# Nanobody substitutions against trigger factor

The target was the FKBP-type PPIase domain of trigger factor from Mesorhizobium japonicum.

Target sequence: GDRVSIDYVGKIDGEAFAGGAGTDQLLVLGSKEFIPGFEDQLIGTKAGDEKQVTVTFPENYQAAHLAGKEATFDVTVKEVSKPGEL

Starting nanobody, numbered sequentially along the chain: QVQLQESGGGLVQAGGSLRLSCAASGRTDIIAVMGWFRQAPGKEREFVAAIKWHDGDTNYADSVKGRFTISRDNAKNTVYLQMNSLKPEDTAVYYCAAKSSTNILRRFKYWGQGTQVTVSS

Predicted starting complex, target first:
């Protein structure tokens, strides 16, 4: 469902990593476009919410230095739009 | 929106070489990254190599570095995987994949049907 606009900063073992930060990222929750487990933790959030999302990169991930590692993302939800809204 | 078609698979002896091709069609204007994954029997699909469509930056799994080379031909909307010094462990179905974003947190969305590569000892 819902489309969110988010900012996030990810860390592994307390350290930021290349590609782990994003701004104004549009994501439809349930689209499975982001790494597994990320979208599920944003279900039910509202604009202005701040939430910590923890995921583990798949062992076969495209970025070998991230594969199998647990990352924590500090996510700011900036907008939430329901399906079909313009 | 994007269709991917692999070709070039086959049977090859260990130490040999093989070149895979993947042609993209449909909404090719949205492609940002193309790459290759492989799946051996009984194993999870694993990343092999990727190339950023617009600048040509490449990334490889450690298991194939120095042996495999990914390249692109933007005019033909095609990527290639040159596989040298092949080992029996490289035996798998090889899948071409594409995504519309360079964001490392986004997964590949478009997939081909796969082409079989078999390396005999």
């Amino acid at each position: 469902g819902d489309r969110v606009s988010i900012d996030y900063v990810g860390k592994i073992d307390g350290e930021a990593f290349a590609g782990g930060a994003g701004t104004d990222q549009l994501l439809v929750l349930g689209s499975k476009e982001f790494i597994p487990g990320f979208e599920d933790q944003l279900i039910g959030t509202k604009a202005g919410d701040e939430k910590q999302v923890t995921v583990t990169f798949p062992e076969n991930y495209q970025a070998a230095h991230l594969a199998g590692k647990e990352a924590t993302f500090d996510v700011t939800v900036k907008e939430v739009s329901k399906p079909g809204e313009l | 929106q994007v269709q991917l078609q692999e070709s070039g698979g086959g049977l090859v002896q260990a130490g040999g070489s093989l070149r895979l091709s993947c042609a993209a069609s449909g909404r090719t204007d949205i492609i940002a990254v193309m790459g290759w994954f492989r799946q051996a029997p009984g194993k999870e699909r694993e990343f092999v190599a990727a190339i950023k469509w617009h600048d040509g930056d490449t990334n490889y799994a450690d298991s194939v570095k120095g042996r495999f080379t990914i390249s692109r031909d933007n005019a033909k909307n095609t990527v290639y995987l040159q596989m040298n010094s092949l080992k029996p462990e490289d035996t798998a179905v090889y899948y071409c994949a594409a995504k519309s974003s360079t964001n490392i947190l986004r997964r590949f969305k478009y997939w081909g049907q796969g082409t079989q590569v078999t390396v005999s000892s």

All structures and binding outcomes here were predicted by computation, and none was measured.

Variant 1. Arg106→Lys and Phe108→Tyr changed the nanobody's CDR3 loop. Arg106 had formed a salt bridge with target Glu33, hydrogen-bonded to Gln25 and the Leu26 backbone, and rested on Phe34; Phe108 had touched target Gln62. The predicted effect was negative, so the starting design remained the current lead. No reliable pose emerged. Lysine keeps the charge but may not reproduce arginine's spread of hydrogen bonds, though neither substitution was isolated.

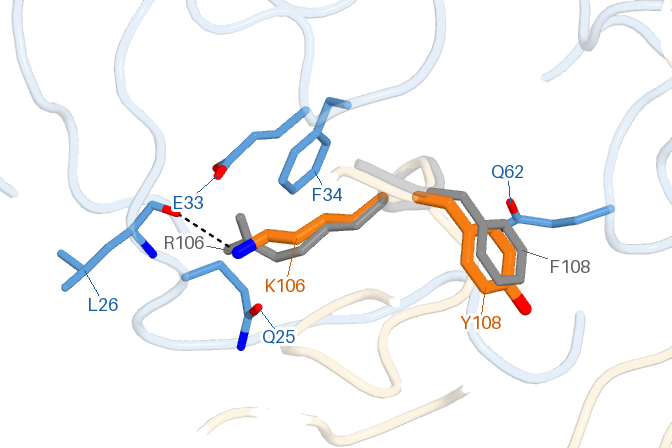
Arg106→Lys and Phe108→Tyr near target Gln25, Glu33, Phe34 and Gln62, with old side chains gray, new ones orange and target residues blue. Only one of the repeated predictions is pictured each time, with dashes for its possible hydrogen bonds; the discussion ignores those that don't recur across predictions.

Variant 2. Leu105→Trp replaced a CDR3 residue nestled against target Tyr8, Phe34, Phe57 and Phe73, its backbone hydrogen-bonded to that of Ile35. The calculation strongly disfavored it. The complex could not be placed with confidence; tryptophan's double ring was probably too bulky for this aromatic pocket.

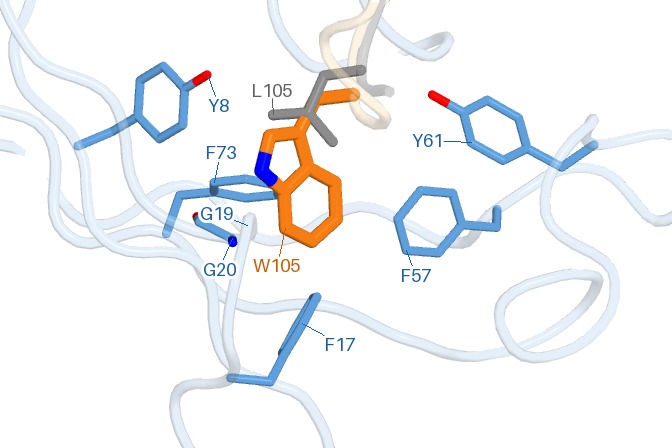
Leu105→Trp with target Tyr8, Phe57, Tyr61 and Phe73.

Variant 3. Asn59→Pro, in CDR2, accompanied Leu105→Gly. Asn59 had hydrogen-bonded to the target's Gln62 backbone, while Leu105 occupied the pocket. By the model, this variant was much less likely to bind. Its pose was uncertain. Glycine would leave the pocket empty and proline cannot donate a hydrogen bond, so both may have contributed.

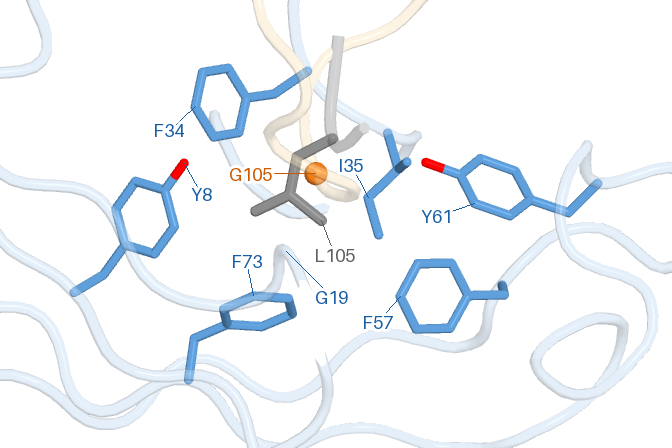
Leu105→Gly with target Tyr8, Phe34, Phe57 and Phe73.

Variant 4. Ile104→Leu and Leu105→Ile swapped neighboring CDR3 residues. Ile104 had lain against target Gly19, Ala63 and Leu66, beside Leu105 in the pocket. The swap was disfavored by the calculation and gave no dependable pose. Hydrophobicity was unchanged, suggesting that side-chain branching mattered at one or both positions.

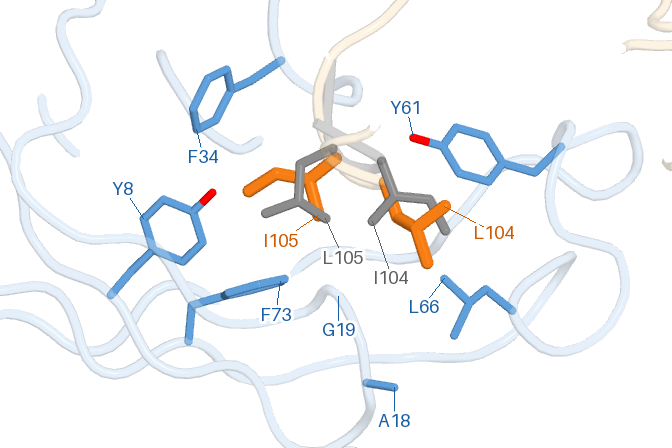
Ile104→Leu and Leu105→Ile with target Tyr8, Gly19, Phe34 and Leu66.

Variant 5. Arg107→Leu was paired with Phe108→Lys in CDR3. Arg107 had hydrogen-bonded to the backbone of target Lys32, Glu33 and Phe34 and leaned on Ile35 and Pro36; Phe108 had met target Gln62. The predicted effect was negative, with the docking unresolved. Leucine's side chain cannot hydrogen-bond to that target loop, although losing the neighboring ring may also have mattered.

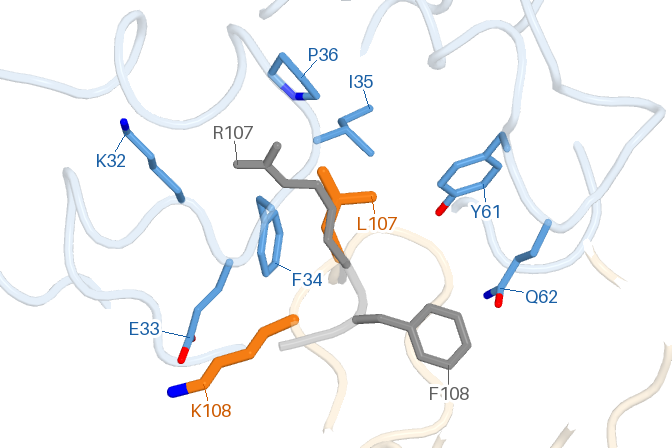
Arg107→Leu and Phe108→Lys with target Lys32, Glu33, Pro36 and Gln62.

Variant 6. Arg106→Trp exchanged the salt-bridge partner of target Glu33 for an aromatic residue. The predicted effect was neutral, and the current lead was kept. Trp106 lay against target Gln25, Leu27, Glu33 and Phe34 and hydrogen-bonded to Glu33, as did nanobody Ser100, while some bonds to target Gln62 disappeared. Broader packing apparently offset the lost salt bridge.

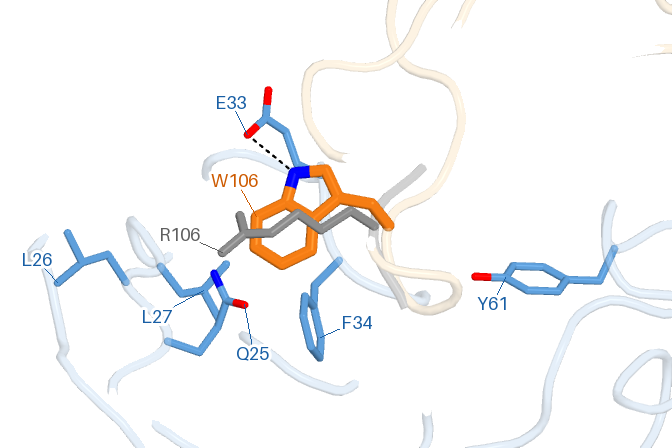
Arg106→Trp with target Gln25, Leu27, Glu33 and Phe34.

Variant 7. Asn103→Pro and Arg107→Gln altered CDR3 residues that had hydrogen-bonded, respectively, to target Tyr8 and Gln25 and to the target's Lys32–Phe34 backbone. The pair was heavily disfavored by the calculation. No trustworthy pose was found. Proline may have distorted CDR3, and glutamine lacks arginine's reach and charge.

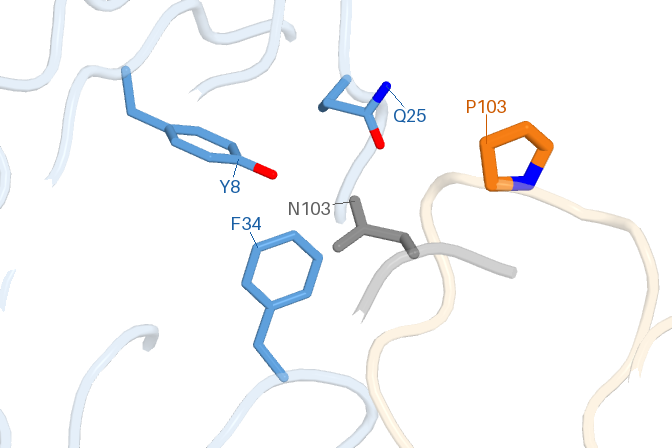
Asn103→Pro, overlaid on the earlier design's pose, with target Tyr8, Gln25 and Phe34.

Variant 8. Leu105→Glu and Arg107→Glu put acids in place of the pocket residue and the arginine along the target's Lys32–Pro36 loop. The predicted effect was strongly negative. The model settled on no clear arrangement, plausibly because burying a charge among aromatic rings is costly and target Glu33 would repel nearby acids.

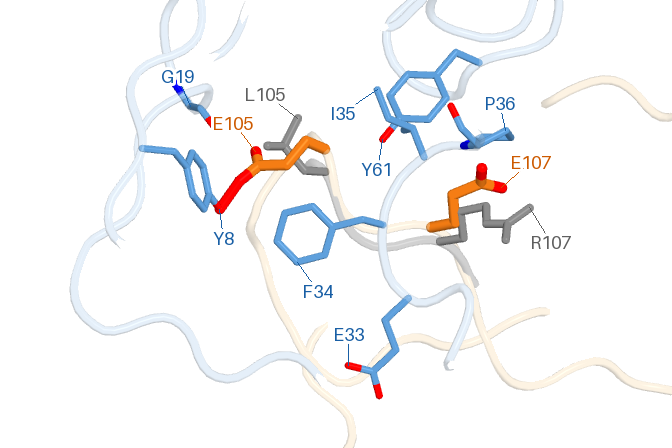
Leu105→Glu and Arg107→Glu with target Tyr8, Glu33, Phe34 and Ile35.

Variant 9. Leu105→Ile and Arg107→Gly changed the same pocket and loop contacts. This variant was less likely to bind, by the model, and its placement was doubtful. Isoleucine branches closer to the backbone and may have fitted the pocket poorly, while glycine offered the target loop no side chain.

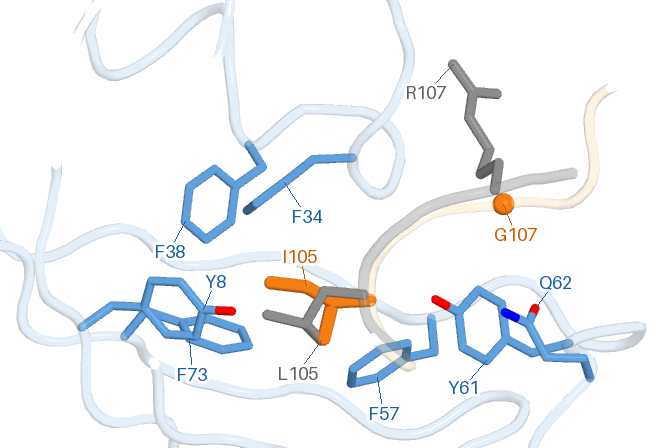
Leu105→Ile and Arg107→Gly with target Tyr8, Phe34, Phe57 and Phe73.

Variant 10. Asn103→Leu and Arg106→Lys replaced residues that had both hydrogen-bonded to target Gln25, with Asn103 also reaching Tyr8. The calculation disfavored them by a wide margin and yielded no credible pose. Lys106 had also appeared in variant 1, so the larger drop might reflect leucine's inability to make polar contacts, but the comparison was indirect.

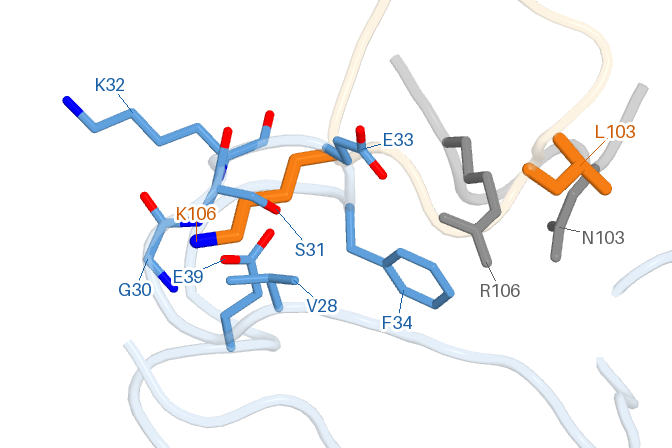
Asn103→Leu and Arg106→Lys, overlaid on the earlier design's pose, with target Lys32, Glu33 and Phe34.

Variant 11. Leu105→Tyr and Arg107→Lys replaced the leucine among the target's aromatic rings and the arginine bonded to its loop backbone. By the model, binding became far less likely. With no secure pose and both positions changed, the cause could not be assigned to either substitution.

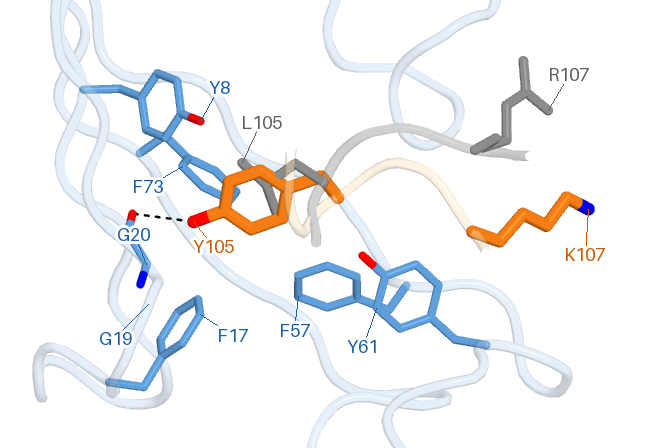
Leu105→Tyr and Arg107→Lys with target Tyr8, Phe17, Phe57 and Phe73.

Variant 12. Arg107→Phe alone replaced the residue running along target Lys32–Pro36. The predicted effect was negative, and the pose was unreliable. This isolated substitution suggested that bulk could not stand in for arginine's charge and hydrogen-bond donors.

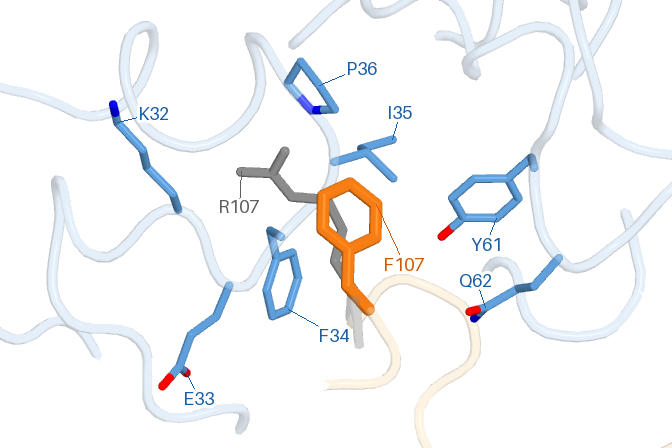
Arg107→Phe with target Lys32, Glu33, Ile35 and Pro36.

Variant 13. Leu105→Phe placed a ring where leucine had touched target Tyr8, Phe34, Phe57 and Phe73. It was favored by the calculation and became the current lead. Phe105 kept those partners and added target Phe17, Gly20 and Ile35, and its backbone now bonded to Tyr61 instead of Ile35. Nanobody Lys99 lost its bond to target Gln62. A single ring probably filled the pocket better than leucine without tryptophan's bulk.

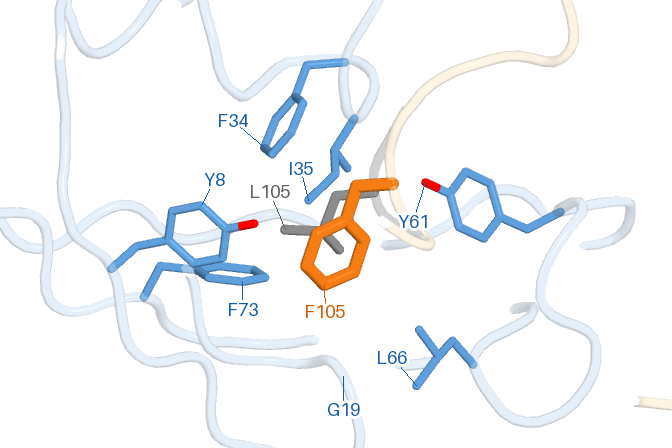
Leu105→Phe with target Tyr8, Phe34, Ile35 and Phe73.

Variant 14. Ile104→Val shortened a residue that, in the current lead, touched target Gly19 and made a backbone hydrogen bond to Gln62. The predicted effect was negative, and Ile104 stayed. Val104 added a backbone bond to target Tyr61, and nanobody Lys99 regained target Gln62, but the Gly19 contact vanished. In this pose, the lost packing seemingly outweighed the extra hydrogen bonds.

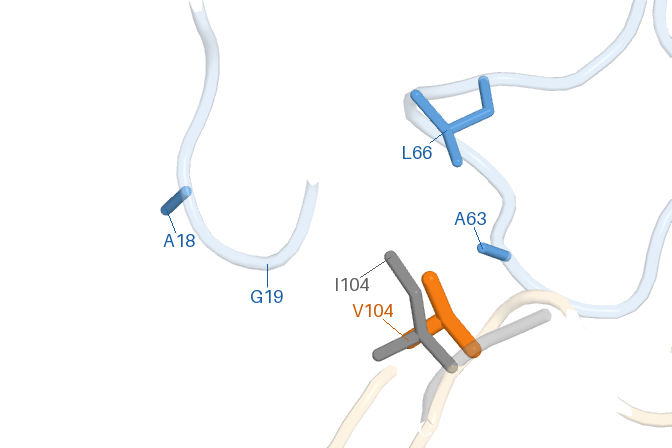
Ile104→Val with target Ala18, Gly19, Ala63 and Leu66.

Variant 15. Asn103→Thr and Arg106→Tyr altered the hydrogen bonds to target Tyr8 and Gln25 and the salt bridge to Glu33. This variant was more likely to bind, by the model, and became the current lead. The pose shifted. Thr103 touched and hydrogen-bonded to target Gln25, while Tyr106 lay on Leu27, Glu33 and Phe34. Nanobody Ser100 bonded to target Glu33, and nanobody Ile104 left target Gly19 for Phe57. The new seating may have improved hydrophobic packing, but neither substitution could be credited alone.

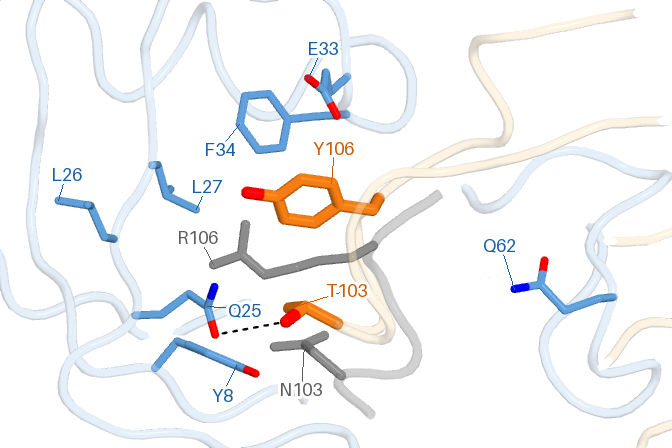
Asn103→Thr and Arg106→Tyr with target Gln25, Leu27, Glu33 and Phe34.

Variant 16. Tyr106→Arg and Arg107→Asp removed the ring on target Leu27, Glu33 and Phe34 and the arginine bonded to the target's Lys32 backbone. The calculation strongly disfavored the pair, leaving the pose undetermined. Arg106 had been tolerated earlier, so an acid near target Glu33 was the likelier cause.

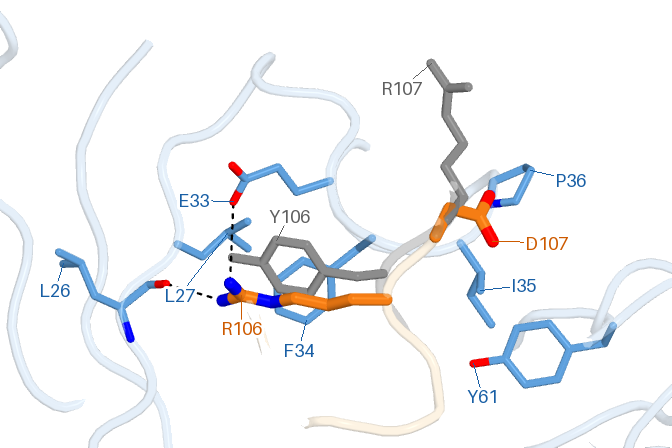
Tyr106→Arg and Arg107→Asp with target Leu27, Glu33, Phe34 and Ile35.

Variant 17. Phe105→Leu was combined with Lys109→Leu in CDR3. Phe105 now sat among target Tyr8, Leu27, Phe34, Ile35, Phe38 and Phe73, while Lys109 touched target Glu33 and bonded to the Ser31 backbone. The predicted effect was sharply negative, with no convincing pose. Leucines probably both underfilled the pocket and gave up a useful polar contact.

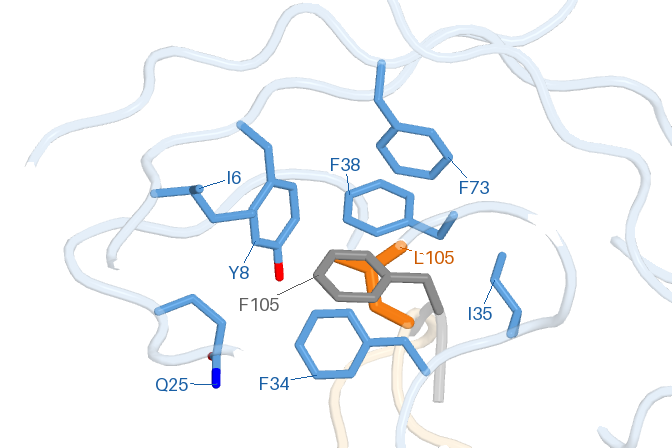
Phe105→Leu with target Tyr8, Phe34, Phe38 and Phe73.

Variant 18. Ile104→Val and Phe105→Tyr changed the isoleucine against target Phe57, Leu66 and Phe73 and the ring in the pocket. The pair was favored by the calculation and became the current lead. Val104 met target Phe17, Phe57, Tyr61 and Phe73. Tyr105 reached target Ile6 and left Phe73, while nanobody Thr103 lost target Gln25 and Tyr106 lost target Leu27. Both substitutions had appeared in disfavored variants, so their value probably depended on each other or on the shifted pose.

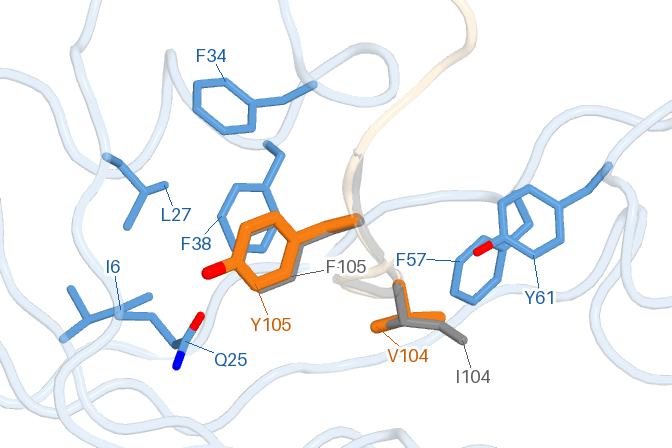
Ile104→Val and Phe105→Tyr with target Ile6, Phe34, Phe38 and Phe57.

Variant 18 was the best design overall, carrying Thr103, Val104, Tyr105 and Tyr106. By the model it was far more likely to bind than the starting nanobody, although confidence in its interface was only moderate.

Final sequence: QVQLQESGGGLVQAGGSLRLSCAASGRTDIIAVMGWFRQAPGKEREFVAAIKWHDGDTNYADSVKGRFTISRDNAKNTVYLQMNSLKPEDTAVYYCAAKSSTTVYYRFKYWGQGTQVTVSS

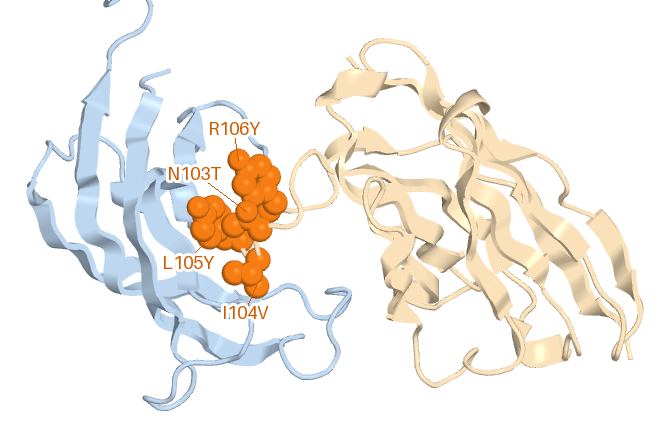
The final complex, with the target pale blue, the nanobody pale orange and side chains that differ from the start as orange spheres.

For this target, the predictions favored a CDR3 that filled the hydrophobic pocket and followed the neighboring loop. Nanobody position 105 suited a single aromatic ring among target Tyr8, Leu27, Phe34, Ile35 and Phe38: phenylalanine, or tyrosine in the final context. Position 104 suited isoleucine or valine, depending on its surroundings. Position 106 accepted a ring against target Glu33 and Phe34, with tyrosine favored alongside Thr103.

The predictions also favored keeping Arg107 along the target's Lys32–Ile35 backbone, since every variant replacing it fared worse. Nanobody Ser100 and Lys109 supplied polar partners for target Glu33, while Asn59 and framework residues Phe37, Arg45 and Phe47 met the target loop carrying Asn60 and Gln62. The clearest substitutions to avoid were tryptophan at 105 and phenylalanine at 107. Evidence from paired substitutions also argued against glycine, isoleucine or an acid at 105, acids at 107, lysine at 106, and proline or leucine at 103.